The site on this SMI1/KNR4 family protein posed a problem of mixed chemistry: a binder had to cover aromatic and aliphatic side chains while accommodating the acidic groups and the lysine among them. The binder was a nanobody, and both chains were numbered sequentially, without an antibody numbering scheme. All structures and effects were computed predictions, and none was confirmed by experiment.

Target sequence: MDTTKLSDTKLAALSAAHPTLPSEYFAYLRDVGWGEAVSGRMIYSGPVAPQDVYGATFSRTDIVLLGDDLQGYCFGYDRTASAYGETTPSGDWQAWPADKGLRHHVGA

Starting nanobody: QVQLQESGGGLVQAGGSLRLSCVASGRGFIILRMVWFRQAPGKERKFVAAILGEDTSYAESVKGRFTISRDNAKNTVHLQMNSLKPEDTAVYYCHSMFTGLRGDYWGKGTQVTVSS

The predicted pose of the binder on its target:
């Protein structure tokens, strides 16, 4: 695992810009950091709009991407449903079970 | 379809420098993030460096010697490798995330050989 922790200044800016994202996510970026996680998944240094991955016509505005598995699946957070989940390589969203958080899925 | 192509590898003496490039080609794709990995013979691929926007992350073994950067106008990411050591000898691969139904998001690799 090779990760880079975000600075307090960057975290404050991200938290202010994304008030509906869970505190667990920002704590992960502070305590573990972004980059290659233990599971071999890539954690992003901040939320990424799905339109930047799947194109400008991607219709879901309520999800943001937080990383990917290096195999074409992204994972992220649905801000309306308050749930983590994943996208397939074609962009289809599926929520993860509500009883599991980010650290469980990225092996932290 | 988007393809990744690495270039800039070669043979260099210890203490020397190389600059690798990874070019994303295809329909109007903007490089979201790019990761360099390397693989020495008989070993598994290892993380080297990542870039997302202006944020960078480095493996401890290359910090201070390698610099990752991007040129969005050319859909290119660079890896500047300074103070090269024989243990940096490997095939270097780039990896990007982009839209598509294919699962092959890796380049074909470029060989870097550092001689003493």
């Amino acid at each position: 695992m090779d990760t880079t922790k975000l600075s307090d200044t960057k975290l404050a800016a991200l938290s202010a810009a994304h008030p509906t994202l869970p505190s667990e996510y920002f704590a992960y970026l502070r305590d573990v950091g972004w980059g290659e996680a233990v599971s071999g998944r890539m954690i992003y240094s901040g939320p990424v709009a799905p339109q930047d991955v799947y194109g400008a016509t991607f219709s879901r505005t309520d999800i943001v991407l937080l990383g990917d598995d290096l195999q074409g699946y992204c994972f992220g957070y649905d801000r309306t449903a308050s749930a983590y989940g994943e996208t397939t390589p074609s962009g289809d969203w599926q929520a993860w079970p509500a009883d599991k958080g980010l650290r469980h899925h990225v092996g932290a | 379809q988007v393809q990744l192509q690495e270039s800039g590898g070669g043979l260099v003496q210890a203490g020397g420098s190389l600059r690798l490039s990874c070019v994303a080609s295809g329909r109007g794709f903007i490089i979201l993030r790019m990761v360099w990995f390397r693989q020495a013979p008989g070993k598994e691929r290892k993380f080297v460096a990542a870039i997302l926007g202006e944020d960078t992350s480095y493996a401890e073994s290359v910090k201070g010697r390698f610099t990752i950067s991007r040129d969005n106008a050319k859909n290119t990411v660079h890896l500047q490798m300074n103070s090269l050591k024989p243990e940096d000898t490997a095939v270097y691969y780039c990896h990007s995330m982009f839209t598509g139904l294919r699962g092959d998001y890796w380049g074909k690799g470029t060989q870097v050989t550092v001689s003493s």

At the start, the nanobody's CDR2 loop lay against target W34, with binder D55 forming a salt bridge to target K10. In CDR1, R33 paired with target D68, while CDR3 reached target V53, Y54 and L70.

Round 1 combined S57->R in CDR2 with M97->R, G100->R and G103->Q in CDR3, and the predicted effect was strongly negative. S57 had hydrogen-bonded to target T4 and rested on target W34, and M97 had lain against target D68 and G72. Both glycines had made little or no contact. The variant could not be placed reliably, so crowding by the arginines was only a possible cause.

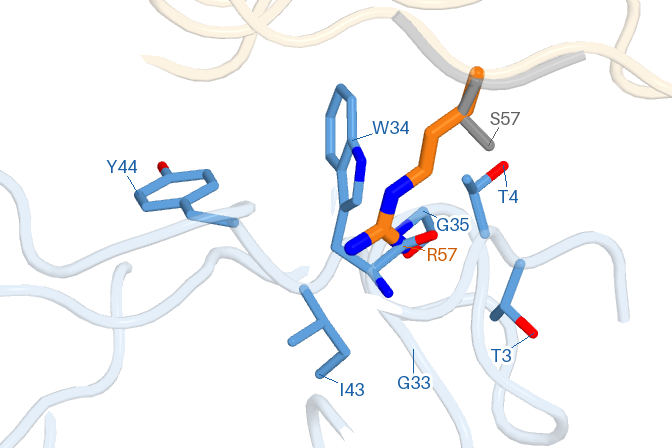
S57->R overlaid on the earlier pose near target T4, W34 and Y44, with the old side chain gray, the new one orange and target residues blue. These views use one predicted model apiece and draw its polar contacts as dashes; only those that persist from model to model count as bonds in the text.

Round 2 tried S57->G and T99->S on the starting design, leaving predicted binding about the same. Position 57 lost its hydrogen bond to target T4, and position 99 in CDR3 gave up packing against target V53 and Y54. Neither interaction appeared essential, and the mutations were not kept.

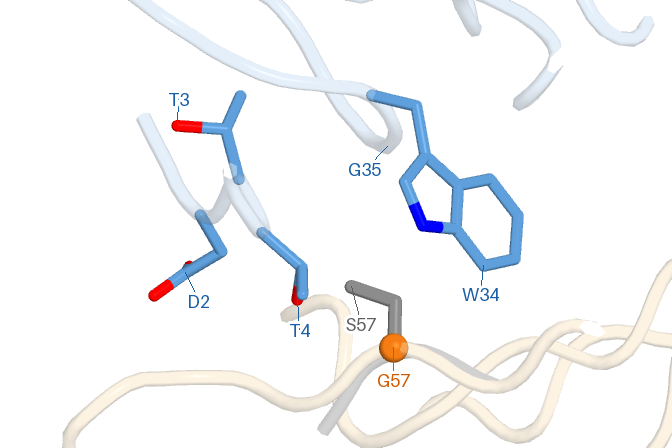
S57->G beside target T3, T4 and W34.

In round 3, D55->Y, T56->F and A59->H in CDR2 came with M97->T, and the variant was expected to be a much weaker binder. Tyrosine could not reproduce D55's salt bridge to target K10. However, T56 had grazed target T4 and W34, A59 had met target D2, and M97 had met target D68. With no dependable pose, the loss could not be assigned to one mutation.

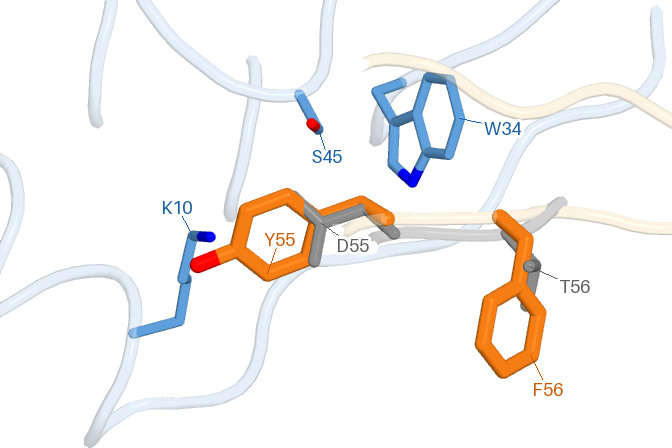
D55->Y and T56->F overlaid on the earlier pose near target K10, W34 and S45.

Round 4 made F29->Y in CDR1, with a large negative predicted effect. F29 had no lasting contact with the target, and the variant settled into no trustworthy pose. The contacts did not explain why an added hydroxyl cost so much, and the starting design stayed.

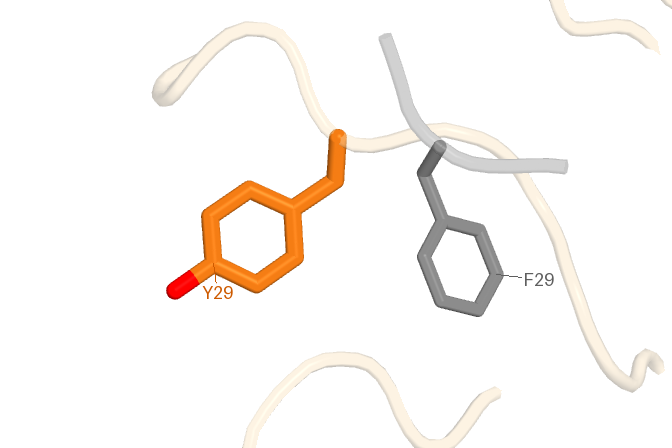
F29->Y, with no target residue near enough to draw.

Round 5 introduced D104->G in CDR3, and the predicted effect was positive. Neither residue touched the target steadily, but binder R33 gained packing against target Y44. Removing a negative charge near an acidic surface, or freeing the loop backbone, may have helped. This became the best design so far.

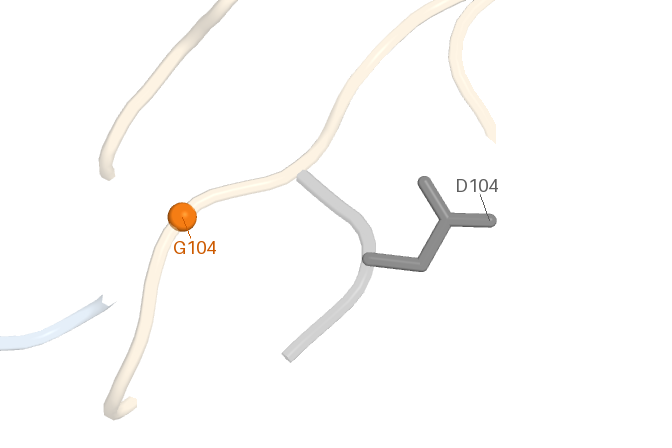
D104->G, with the old binder overlaid on the new pose and no target residue in range.

R33->K followed in round 6 and was expected to weaken binding. Lysine kept both the salt bridge to target D68 and the packing against target Y44. Elsewhere, binder M97 gained contact with target V53, but binder H95 and R102 lost hydrogen bonds to the backbones of target L70 and S90. Preserving the charge was apparently not enough, and arginine stayed.

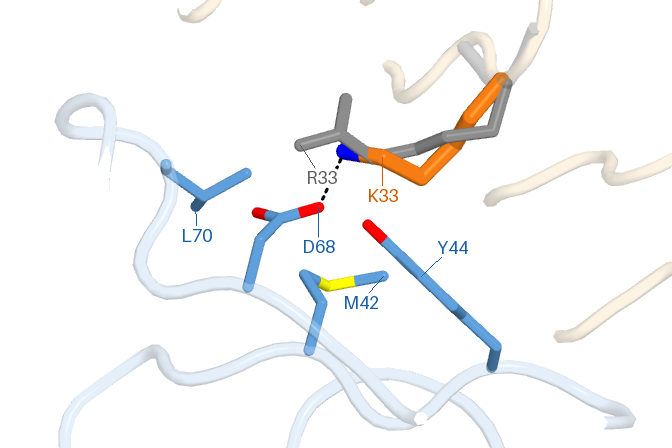
R33->K among target M42, Y44, D68 and L70.

Round 7 paired L52->M with S57->A in CDR2, giving a predicted stronger binder. Methionine lay against target W34 and Y44, as leucine had. Alanine stayed on target W34 but lacked serine's hydrogen bonds to that residue's backbone and to target T4. A better nonpolar fit around the tryptophan was plausible, though neither mutation was tested alone. Both were carried forward.

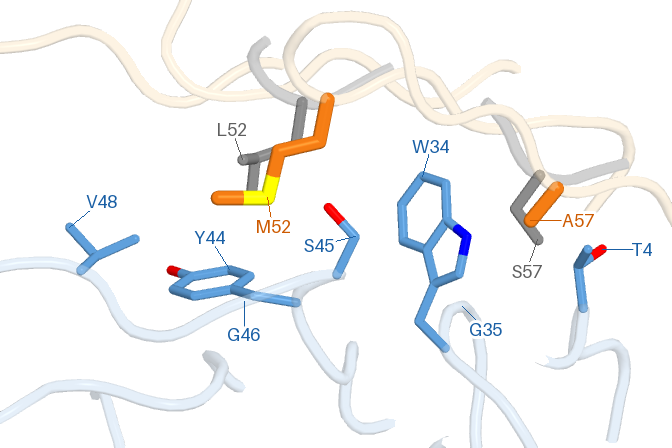
L52->M and S57->A around target T4, W34 and Y44.

For D55->V with T56->Q in round 8, the predicted effect was negative. D55 had paired with target K10, hydrogen-bonded to target S45 and rested against target W34. Valine met target V48 instead, in an altered pose, and glutamine made no stable contact. Losing the carboxylate's interactions was the likelier cause, and both mutations were dropped.

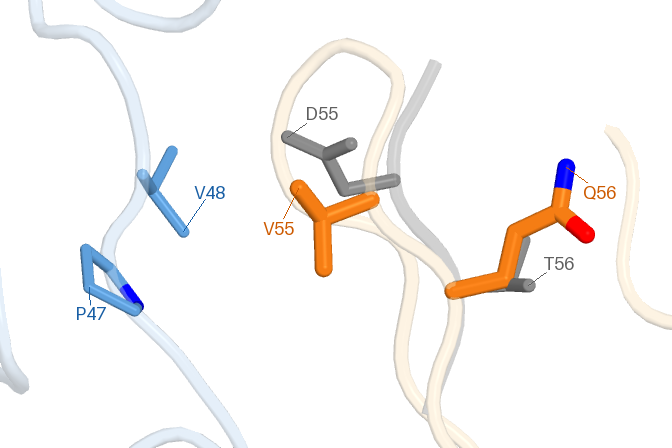
D55->V and T56->Q near target P47 and V48, with the old binder overlaid on the new pose.

Round 9 tested I30->T in CDR1, and the result was expected to bind more strongly. Neither isoleucine nor the smaller, more polar threonine engaged the target consistently, so the contacts offered no explanation. T30 joined the best design so far.

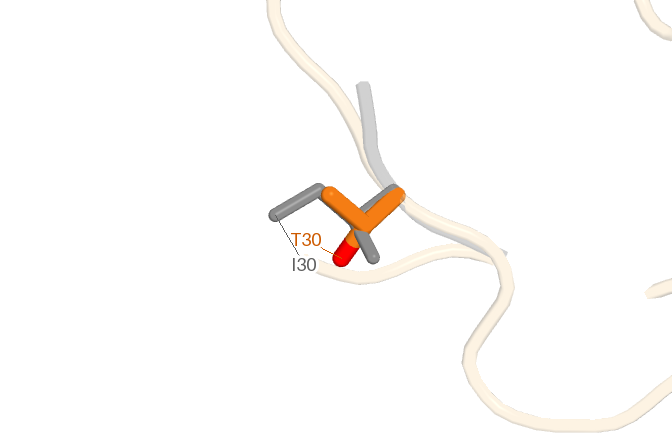
I30->T, with no target residue close enough to show.

Round 10 brought together F29->Y, M34->A, A57->V and T99->I, with a positive predicted effect. Valine reached target T3 and T4 as well as W34, and isoleucine packed against target D52, which threonine had only brushed. Binder M97 gained packing against target V53 and binder R102 a backbone hydrogen bond to it, while binder A59 left target D2. Positions 29 and 34 in CDR1 made no steady contact. All four mutations were kept, none with individual credit, although F29->Y was evidently tolerated here, unlike in round 4.

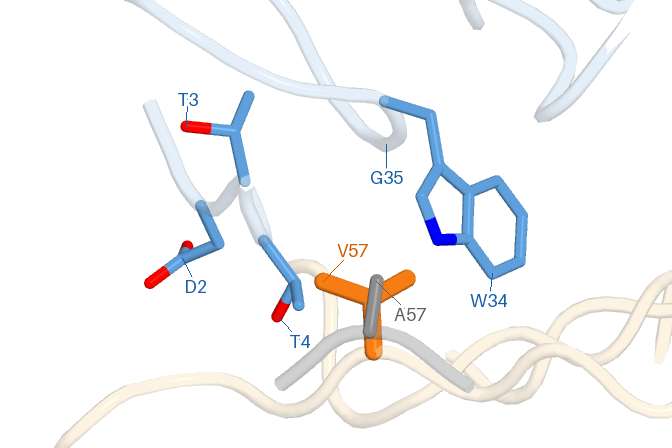
A57->V beside target T3, T4 and W34.

In round 11, G100->D made no appreciable difference to predicted binding. The hydrogen bond to target D52 ran from backbone to backbone and survived the new side chain, although the one between binder R102 and target V53 was lost. Glycine was retained.

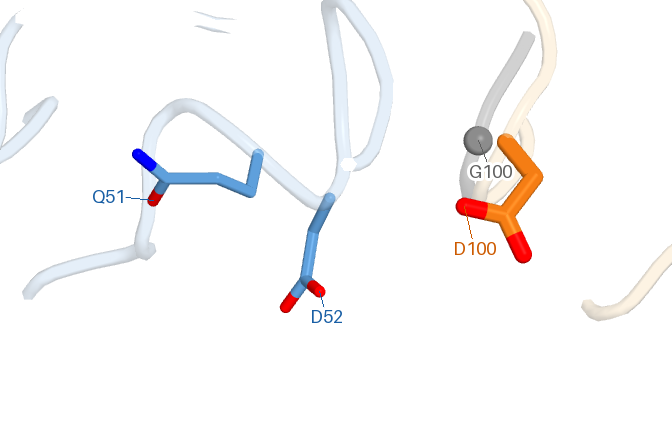
G100->D next to target Q51 and D52.

Round 12 made V57->G, and the predicted effect was roughly neutral. Valine's packing against target T3, T4 and W34 shrank to a glancing touch, while binder W106 gained contact with target L70. Either that gain compensated or valine's contacts had contributed little. V57 remained.

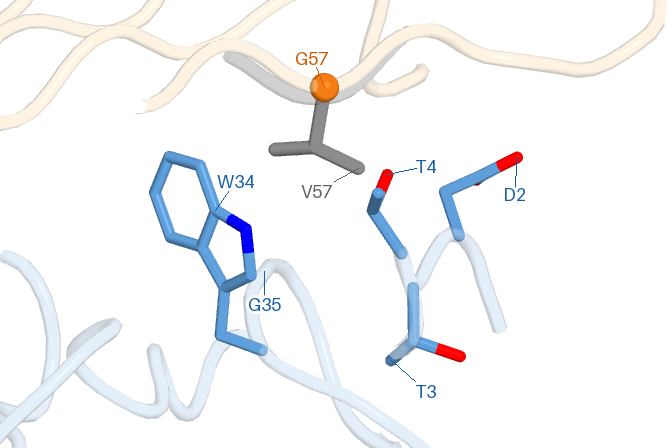
V57->G near target T3, T4 and W34.

With R33->F in round 13, the nanobody was expected to bind about as well as before. Phenylalanine gave up the salt bridge to target D68 but covered target M42 as well as Y44. Binder W106 gained contact with target L70, whereas binder V35, M97 and R102 lost contacts with target M42, D68 and V53, respectively. Aromatic packing may have offset the missing charge pair. The mutation was not adopted.

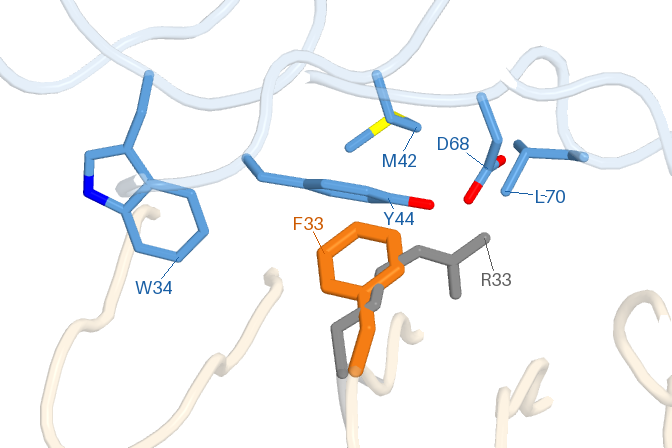
R33->F among target M42, Y44, D68 and L70.

Round 14 tried V57->I, which gave a predicted weaker binder. Isoleucine touched target T3, T4 and W34 just as valine had, so no lost contact accounted for the result. Since glycine had been tolerated, the extra carbon probably exceeded the available room, and valine was kept.

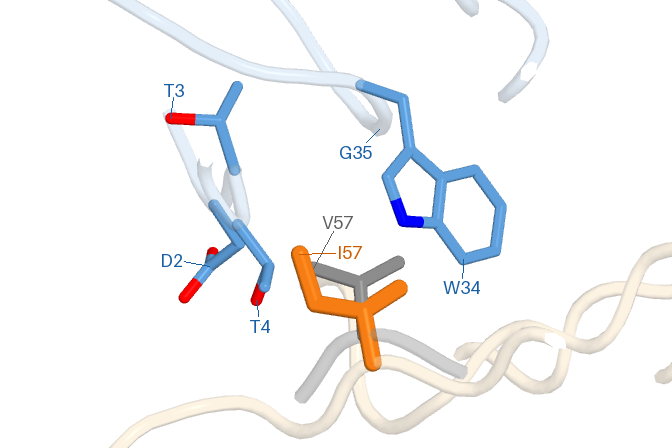
V57->I against target T3, T4 and W34.

Round 15 placed L32->F in CDR1, and the predicted effect was sharply negative. Leucine had rested on target V48, and the ring also reached target Y44 and V53. Binder M97 gained target G72, but binder R33 lost its packing against target Y44, and binder V35 and F47 came off target M42. The larger side chain seemed to displace its neighbors from the surface, and it was rejected.

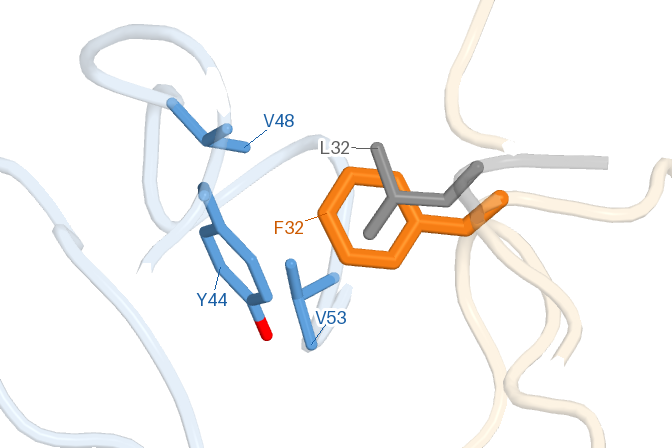
L32->F beside target Y44, V48 and V53.

In round 16, D55->S was expected to make the binder weaker. Serine held no steady contact, forfeiting the salt bridge to target K10, the hydrogen bond to target S45 and the packing against target W34 and S45. This single mutation supported the inference from rounds 3 and 8 that the aspartate mattered.

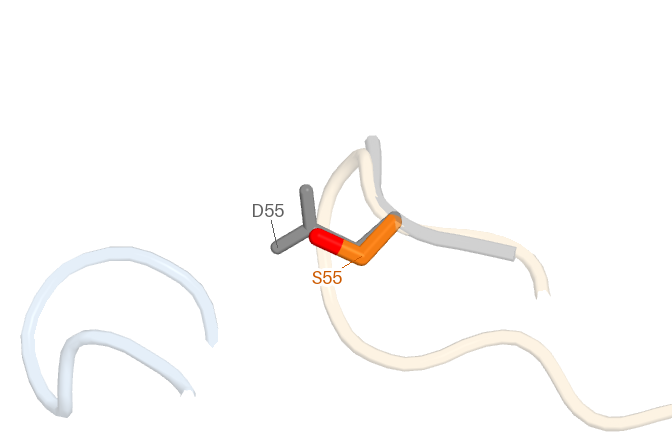
D55->S, with the old binder overlaid on the new pose and no target residue near enough to draw.

The best design overall came from round 10 and was predicted to be a far stronger binder than the start. It carried F29->Y, I30->T, M34->A, L52->M, S57->V, T99->I and D104->G.

Final nanobody: QVQLQESGGGLVQAGGSLRLSCVASGRGYTILRAVWFRQAPGKERKFVAAIMGEDTVYAESVKGRFTISRDNAKNTVHLQMNSLKPEDTAVYYCHSMFIGLRGGYWGKGTQVTVSS

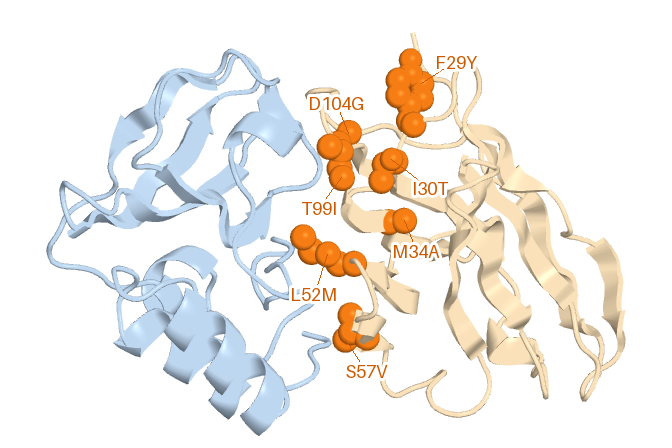
The whole final complex, with the target pale blue, the binder pale orange and side chains that differ from the start as orange spheres.

The predictions favored a binder that covered target W34 and Y44 with nonpolar CDR2 side chains (A50, M52 and V57) and offered D55 to target K10 and S45. They preferred nothing larger than valine at binder position 57, and leucine at 32. At position 33, arginine paired with target D68 and phenylalanine lying on target M42 and Y44 fared similarly. Binder V35 and F47 covered target M42, binder F37 and H95 met target L70, and CDR3 held target D52 and V53 through packing by I99 and M97 and the backbones of G100 and R102. Binder T30 and G104 were also favored despite making no steady contact. The predictions argued against replacing D55, using lysine at 33, or adding bulk at 32 or 57, even when the larger residue touched more of the target.